Antibody Fv variants against a bacterial ferredoxin

An arginine projects from a loop near the N-terminus of the target, a bacterial ferredoxin, into a cluster of acidic side chains on the starting antibody Fv. All structures and outcomes here are predicted, and none comes from measurement.

Target: MAGGGSVSAPSTEANGKRGPRGTVVIDAERCKGCELCIPACPPEVLRMSSNRNASGYLLPELLEGCTGCGACLMVCPDFCFEVYRFDPKAAEGA

Starting Fv: VH: QVQLQESGAGLVKPSETLSLTCGVAGGSISSYFWSWIRQPPGKGLEWIGEINHSGSTNYNPSLKSRVTISVDTSKSQFSLKLSSVTAADTAVYYCARDRTGYYYDWSFAYWGQGTLVTVSS VL: DIQMTQSPSILSASVGDRVTITCRASQSVFRFLAWYQQKPGKAPTLVIYDASYLASGVPSRFSGTESGTEFTLTISSLQPDDFATYYCQQDLIEPRTFGQGTKLEIK

Co-folded model of the target and the binder:
């Protein structure tokens, strides 16, 4: 599976960078491979993968370091992204 | 609670290397990134760079060619070296605890008191 | 880099006044913005994080709001302890950048 940040346990210390502050879930069925989300991502943690959806479009994939800012959702003409931001208060109680 | 304290020479000659150390007390150095931030007299704040316990660094591109940040986890310290200084590098230098890589914590909630470094011939 | 521009540079006010300080980002920083207070000879102290949340121990007369790329720090009834320089700082991407500061002075 290419792209699509899952809500599973966040990865730590990828390439010496801080771990994610949020994540996105990508609806592959809606994606038409326009690539607008790539330059829109401020931390540059989205890239096109080699995976295709049923309609044959290439899909983006999420790398480490998502901030949960929502830039990708705002630019996607097909509304492919659900954006989640990790709750800092949960870290204190867990 | 976490306490940070800068130390080092307050006067540096032009073209030489500025060297500072930040001691970290009252908390674990290994859970966070640690930053250096400076403020020229009467001016604003500039982020210099950061380091974590494993030695991974990120530097402000404006200073990257002259900056080295290092960490000594056994002493709970991290250090700044800034090479080839000029009068423009005269500033109060602060160390600060940066946010974690795991969860939101607020950048720069804890600062050292700051130390003035003057670059003068 | 994301530039943070504050206005005004200097604000003169009296105890009891409602004051506002504005910070504008050169591109969207979403909610990743903090406000700091700095008194002469001291390190900055965190006032507002995540655009609108009060840091621990900060009086409720402080508040932060956002609209697009514009952020506002408001003090609803100015107290003597509030005369200081205020900085905004974006925390979205590196390098983290600060506004140039707003000095809040007694009139």
């Amino acid at each position: 599976m290419a792209g699509g940040g899952s809500v599973s346990a966040p990865s730590t210390e990828a390439n010496g960078k801080r771990g994610p502050r949020g994540t996105v879930v990508i609806d592959a069925e809606r994606c038409k491979g326009c690539e607008l989300c790539i330059p829109a991502c401020p931390p540059e943690v989205l890239r096109m993968s080699s995976n295709r959806n049923a309609s044959g479009y290439l899909l983006p994939e999420l790398l480490e370091g998502c901030t949960g800012c929502g830039a990708c959702l705002m630019v996607c003409p097909d509304f492919c992204f659900e954006v989640y931001r990790f709750d800092p208060k949960a870290a204190e109680g867990a | 609670q976490v306490q940070l304290q800068e130390s080092g020479a307050g006067l540096v000659k032009p073209s030489e290397t500025l060297s500072l150390t930040c001691g970290v007390a009252g908390g674990s150095i290994s859970s966070y990134f640690w930053s250096w931030i400076r403020q020229p007299p009467g001016k604003g704040l500039e982020w210099i760079g950061e380091i974590n316990h494993s030695g991974s660094t990120n530097y402000n591109p404006s200073l990257k060619s002259r900056v080295t940040i290092s960490v000594d986890t056994s002493k709970s310290q991290f250090s700044l070296k800034l090479s080839s200084v000029t009068a423009a590098d005269t500033a109060v230098y602060y160390c600060a605890r940066d946010r974690t890589g795991y969860y939101y914590d607020w950048s720069f909630a804890y600062w050292g008191q700051g130390t003035l470094v003057t670059v003068s011939s | 880099d994301i530039q943070m521009t504050q206005s005004p540079s200097i604000l003169s006010a009296s105890v009891g006044d409602r004051v506002t300080i504005t910070c504008r980002a050169s591109q969207s920083v979403f909610r990743f913005l903090a406000w700091y207070q700095q008194k002469p000879g001291k390190a900055p102290t965190l006032v507002i994080y995540d655009a609108s949340y009060l840091a621990s121990g900060v009086p409720s007369r402080f508040s932060g709001t956002e609209s697009g790329t514009e952020f506002t720090l408001t003090i609803s009834s100015l107290q003597p302890d509030d005369f200081a320089t205020y900085y905004c700082q974006q925390d979205l991407i590196e390098p983290r950048t600060f506004g140039q500061g707003t000095k809040l002075e007694i009139k």

Binder residues are marked VH or VL and numbered sequentially along each chain, and unmarked residues belong to the target. The loop arginine, Arg18, forms salt bridges with VH Glu50, VH Asp98 and VL Glu94. Arg21 pairs with VL Asp91, and Arg85 with VL Asp50. The starting Fv serves as the first running best.

The first trial is VH Tyr104→Leu, in CDR-H3, where the tyrosine rests on Pro88. By the model's reckoning, the variant binds about as well as the running best, and it is not kept. The pose shifts and the leucine meets Ala91, so one nonpolar contact may stand in for another.

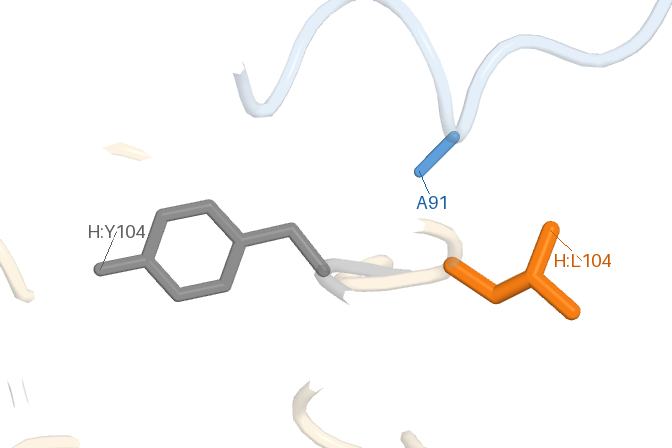
VH Tyr104→Leu near Ala91, with the old side chain gray, the new one orange and the target blue. The close-ups each come from a single predicted structure, whose polar contacts are dashed; the text counts only contacts that most of the models share.

VH Asn52→Asp changes a CDR-H2 residue that only grazes Glu13. With this substitution, the Fv is expected to bind less tightly. No reliable pose emerges, but repulsion between the new carboxylate and Glu13 is a plausible cause.

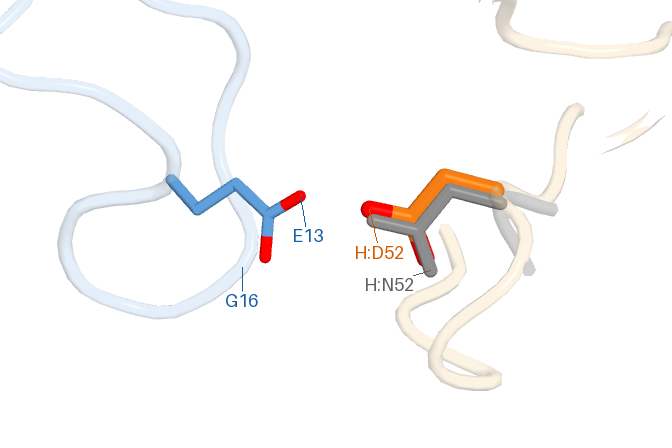
VH Asn52→Asp with Glu13 and Gly16.

VH Glu50→Met removes the CDR-H2 salt bridge to Arg18. The prediction is a roughly neutral change, and the running best stands. In a shifted pose, methionine lies against Arg18, VH Phe33 reaches Lys17, and VH Asn58 and VL Asp91 gain hydrogen bonds with Gly16 and Arg18, respectively. These gains may offset the loss of both the original bridge and the one between VL Asp50 and Arg85.

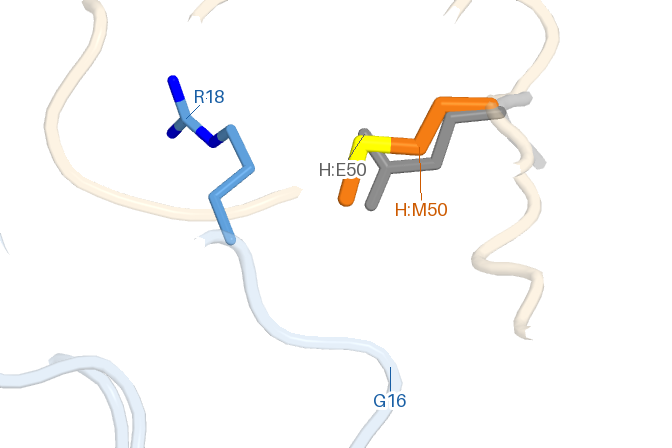
VH Glu50→Met with Gly16 and Arg18.

VH Gly101→Gln adds a side chain where CDR-H3 brushes Arg18, Gly19 and Pro20. Predicted binding after this substitution is reduced. The variant cannot be placed with confidence; perhaps the loop, as it stands, needs glycine's small size or flexibility.

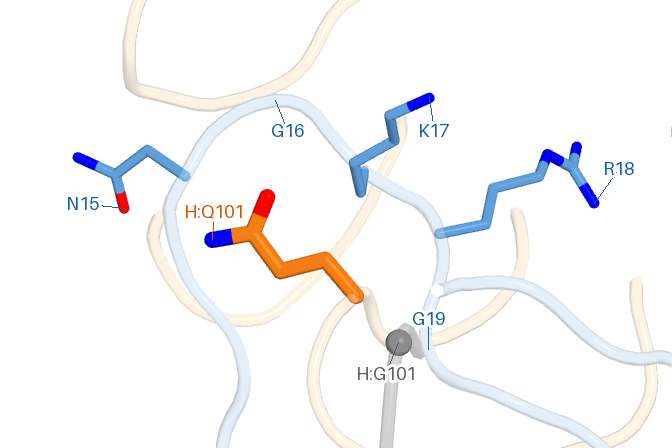
VH Gly101→Gln with the target stretch from Asn15 to Gly19.

The next trial combines VH Thr100→Ser + VH Gly101→Gln + VL Arg31→Gln. The threonine and glycine lightly touch the Arg18 loop, while the CDR-L1 arginine sits near the like-charged Arg85. The model rates this variant a stronger binder, and it becomes the running best. The pose shifts, and both new VH residues form backbone-to-backbone hydrogen bonds with Gly19, while VL Gln31 only skims Arg85. VH Tyr104 gains Phe86, but VL Phe32 loses Cys69 and VL Asp50 loses its salt bridge. The backbone pairing may explain why glutamine is now accommodated at VH 101, although the trial isolates no single substitution.

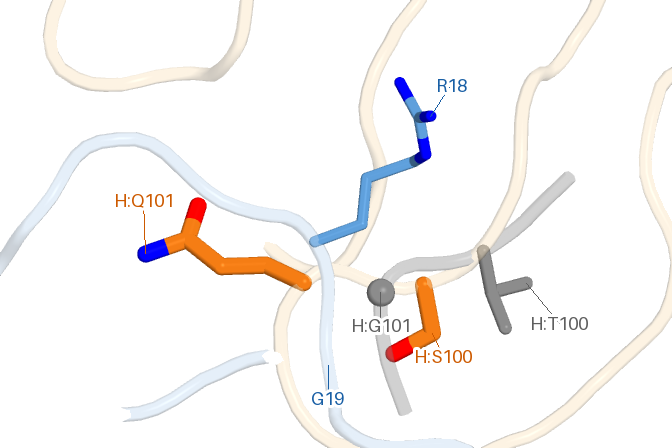
VH Thr100→Ser + VH Gly101→Gln with Arg18 and Gly19.

VH Tyr104→Lys replaces a ring that now lies against Arg21, Phe86, Asp87 and Pro88. With lysine here, the Fv is expected to bind far less tightly, and its pose is uncertain. Since leucine is tolerated in the starting Fv, the likely trouble is the loss of nonpolar bulk together with a positive charge near Arg21.

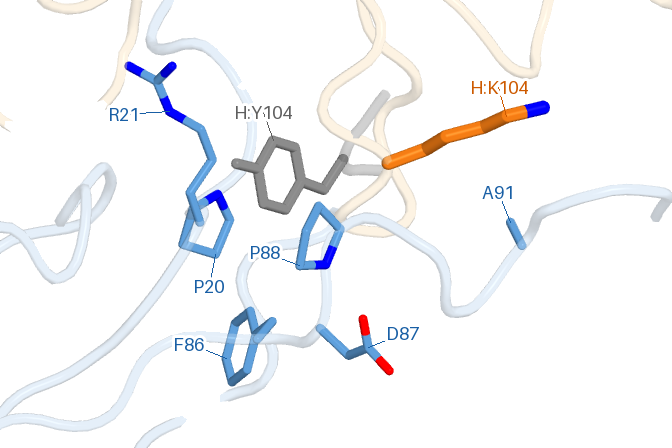
VH Tyr104→Lys with Arg21, Phe86, Asp87 and Pro88.

VH Ser100→Asp alters a CDR-H3 residue whose backbone pairs with Gly19. The computed result is probably a worse binder. Aspartate makes no lasting target contact, and VH Tyr104 leaves Phe86 and Pro88. VL Phe32 and VL Asp50 regain Arg85, which apparently does not make up for the disturbance to CDR-H3.

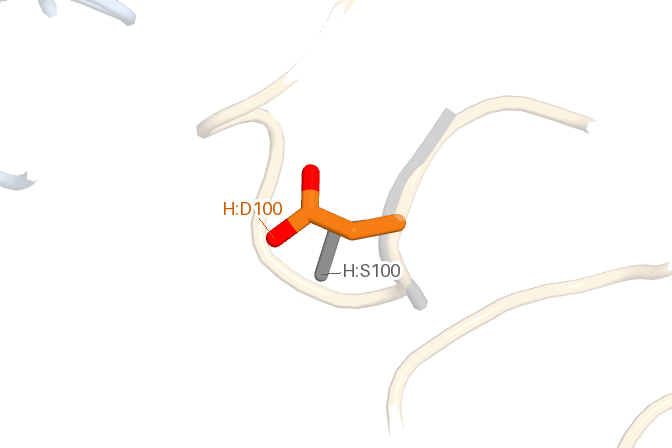
VH Ser100→Asp, with no target residue near enough to be drawn.

VL Gln31→Arg restores the starting residue where glutamine makes only faint contact with Arg85. Modelled binding after this substitution is improved, and the variant becomes the running best. The arginine hydrogen-bonds to the backbone of Arg21 and lies along Arg85, which seems to outweigh the repulsion between like charges. The two VH substitutions carried forward therefore do not need VL Gln31 for their benefit.

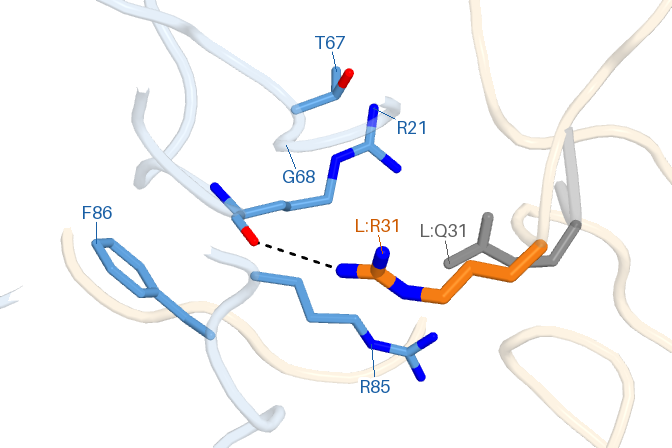
VL Gln31→Arg with Arg21, Thr67 and Arg85.

VH Phe33→Lys + VH Arg99→Glu + VH Tyr102→Lys alters CDR-H1 and CDR-H3 together. The phenylalanine covers Gly16, Lys17 and Arg18, the arginine lies against Arg18 and Arg21, and the tyrosine grazes Thr12, Glu13 and Gly19. By the model's reckoning, the variant is a far weaker binder than the running best. It has no dependable pose. Trading two rings for lysines beside a basic loop could be responsible, but the individual effects cannot be separated.

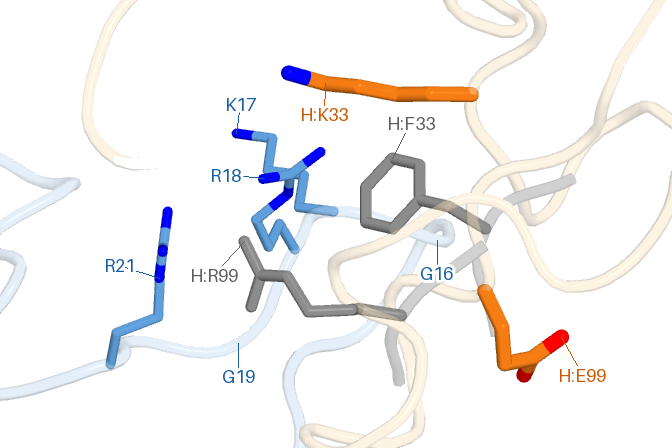
VH Phe33→Lys + VH Arg99→Glu with Gly16, Lys17, Arg18 and Arg21.

VL Arg96→Phe removes a CDR-L3 positive charge close to Arg18. With phenylalanine, the Fv is expected to bind about as tightly, so the arginine stays. The ring settles against Arg18, and the even result suggests that the like charge costs little here.

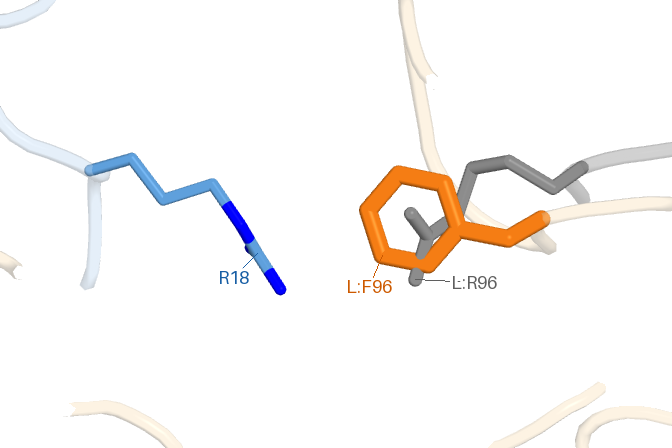
VL Arg96→Phe with Arg18.

VH Ser100→Asp is tried again, now with VL Arg31 present and the serine still paired with Gly19. The prediction is a far worse binder, with no trustworthy pose. Both aspartate trials suggest that a carboxylate at this position unsettles the loop, even though the nearby target surface is basic.

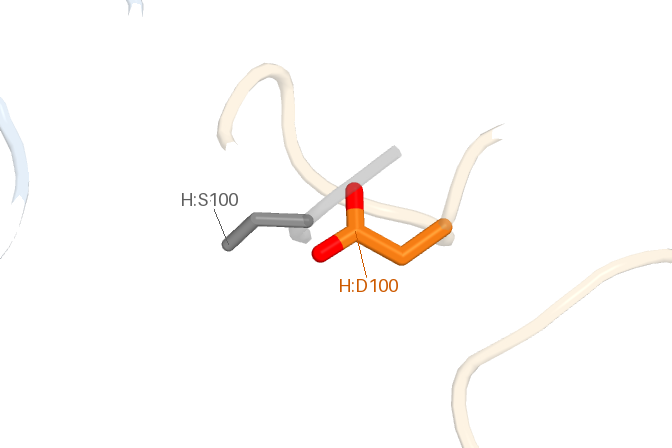
VH Ser100→Asp, shown without target residues because none is close enough.

VL Phe32→Thr shrinks a CDR-L1 side chain that sits on Arg21 and Thr67. Predicted binding after this substitution is greatly reduced. The model settles on no clear pose, and threonine is probably too short to span the surface that the flat ring covers.

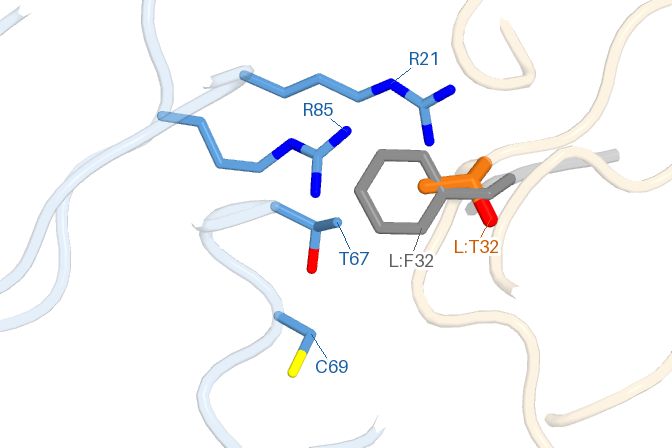
VL Phe32→Thr with Arg21, Thr67, Cys69 and Arg85.

VH Asp98→Glu lengthens, by one methylene, a CDR-H3 acid that pairs with Arg18. The model judges the variant a stronger binder, and it becomes the running best. The salt bridge persists in a shifted pose. VH Arg99 leaves Arg18 and hydrogen-bonds to the backbone of Pro88, VH Asp105 also meets Pro88, and VH Trp106 comes against Arg18, while VH Phe33 loses Gly16. The extra reach may let CDR-H3 hold Arg18 while fitting better around it.

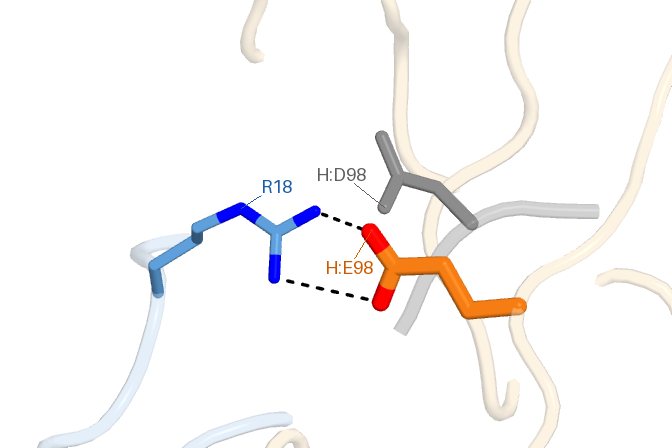
VH Asp98→Glu with Arg18.

VL Leu92→Phe enlarges a CDR-L3 residue that touches Pro42 and Thr67 and hydrogen-bonds through its backbone to Arg21. With this substitution, the Fv is expected to bind less tightly. Phenylalanine keeps those contacts and adds Cys69, but VL Phe32 loses Cys69 and VL Phe30 loses Ala71. The larger ring appears to displace its neighbors.

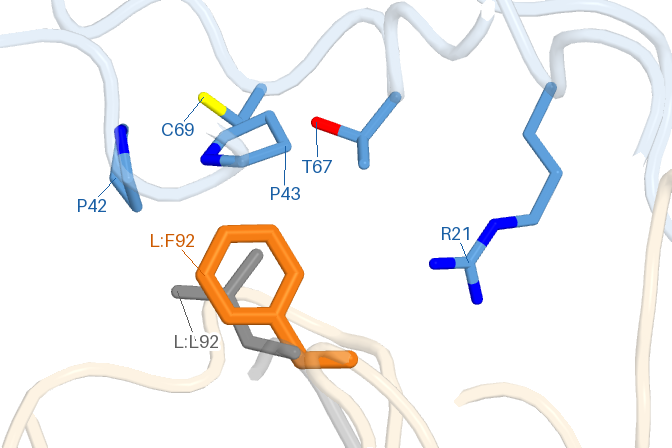
VL Leu92→Phe with Arg21, Pro42, Thr67 and Cys69.

VH Asn58→Gln + VH Tyr103→Gln + VH Asp105→Phe spans CDR-H2 and CDR-H3. The asparagine has no regular target partner, the tyrosine lies on Glu13 and Arg18, and the aspartate touches Pro88. The computed result is a much worse binder. VH Gln58 remains unengaged, VH Gln103 only brushes Arg18 and Arg21, and VH Phe105 keeps Pro88. Elsewhere, VH Arg99 loses its hydrogen bond, VH Tyr104 trades Asp87 for Ala91, VL Tyr49 leaves Lys89, and VL Arg31 nears Arg85. Both losing a ring beside Arg18 and adding bulk at Pro88 could contribute.

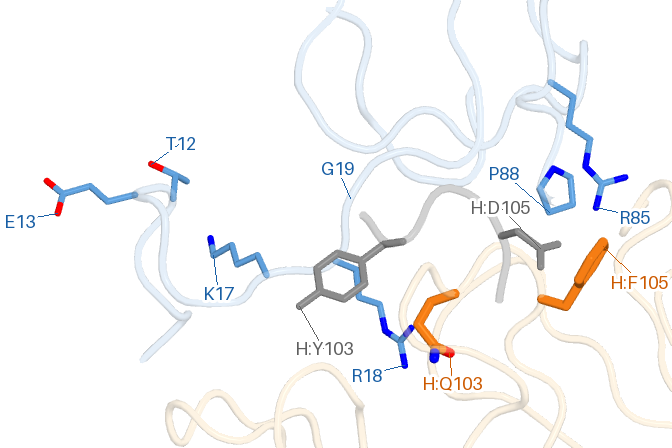
VH Tyr103→Gln + VH Asp105→Phe with Glu13, Arg18 and Pro88.

The best design overall carries VH Asp98→Glu + VH Thr100→Ser + VH Gly101→Gln and is predicted to bind far better than the start.

Final Fv: VH: QVQLQESGAGLVKPSETLSLTCGVAGGSISSYFWSWIRQPPGKGLEWIGEINHSGSTNYNPSLKSRVTISVDTSKSQFSLKLSSVTAADTAVYYCARERSQYYYDWSFAYWGQGTLVTVSS VL: DIQMTQSPSILSASVGDRVTITCRASQSVFRFLAWYQQKPGKAPTLVIYDASYLASGVPSRFSGTESGTEFTLTISSLQPDDFATYYCQQDLIEPRTFGQGTKLEIK

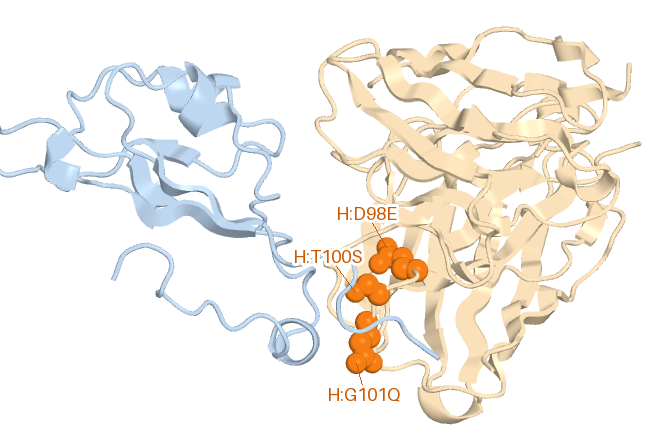
The whole final complex, with the target pale blue, the binder pale orange and the side chains that differ from the start as orange spheres.

The predictions favor a binder that surrounds the target's arginines with acids and aromatic rings. Arg18 takes salt bridges from VH Glu50 and VH Glu98, with VH Phe33, VH Tyr103 and VH Trp106 around it. Glutamate is preferred to aspartate at VH 98, while VH 50 also tolerates methionine in the starting Fv. Arg21 and Arg85 pair with VL Asp91 and VL Asp50, and both touch the ring of VL Phe32. The predictions also favor serine and glutamine together at VH 100 and 101, a sizeable uncharged side chain at VH 104, leucine at VL 92 and arginine at VL 31.

They disfavor aspartate at VH 52 or VH 100, lysine at VH 104, a small side chain at VL 32 and a bulkier one at VL 92. Charge alone is a poor guide at this site: an added acid can lower predicted binding, and an arginine beside another can raise it when it also brings packing and a hydrogen bond.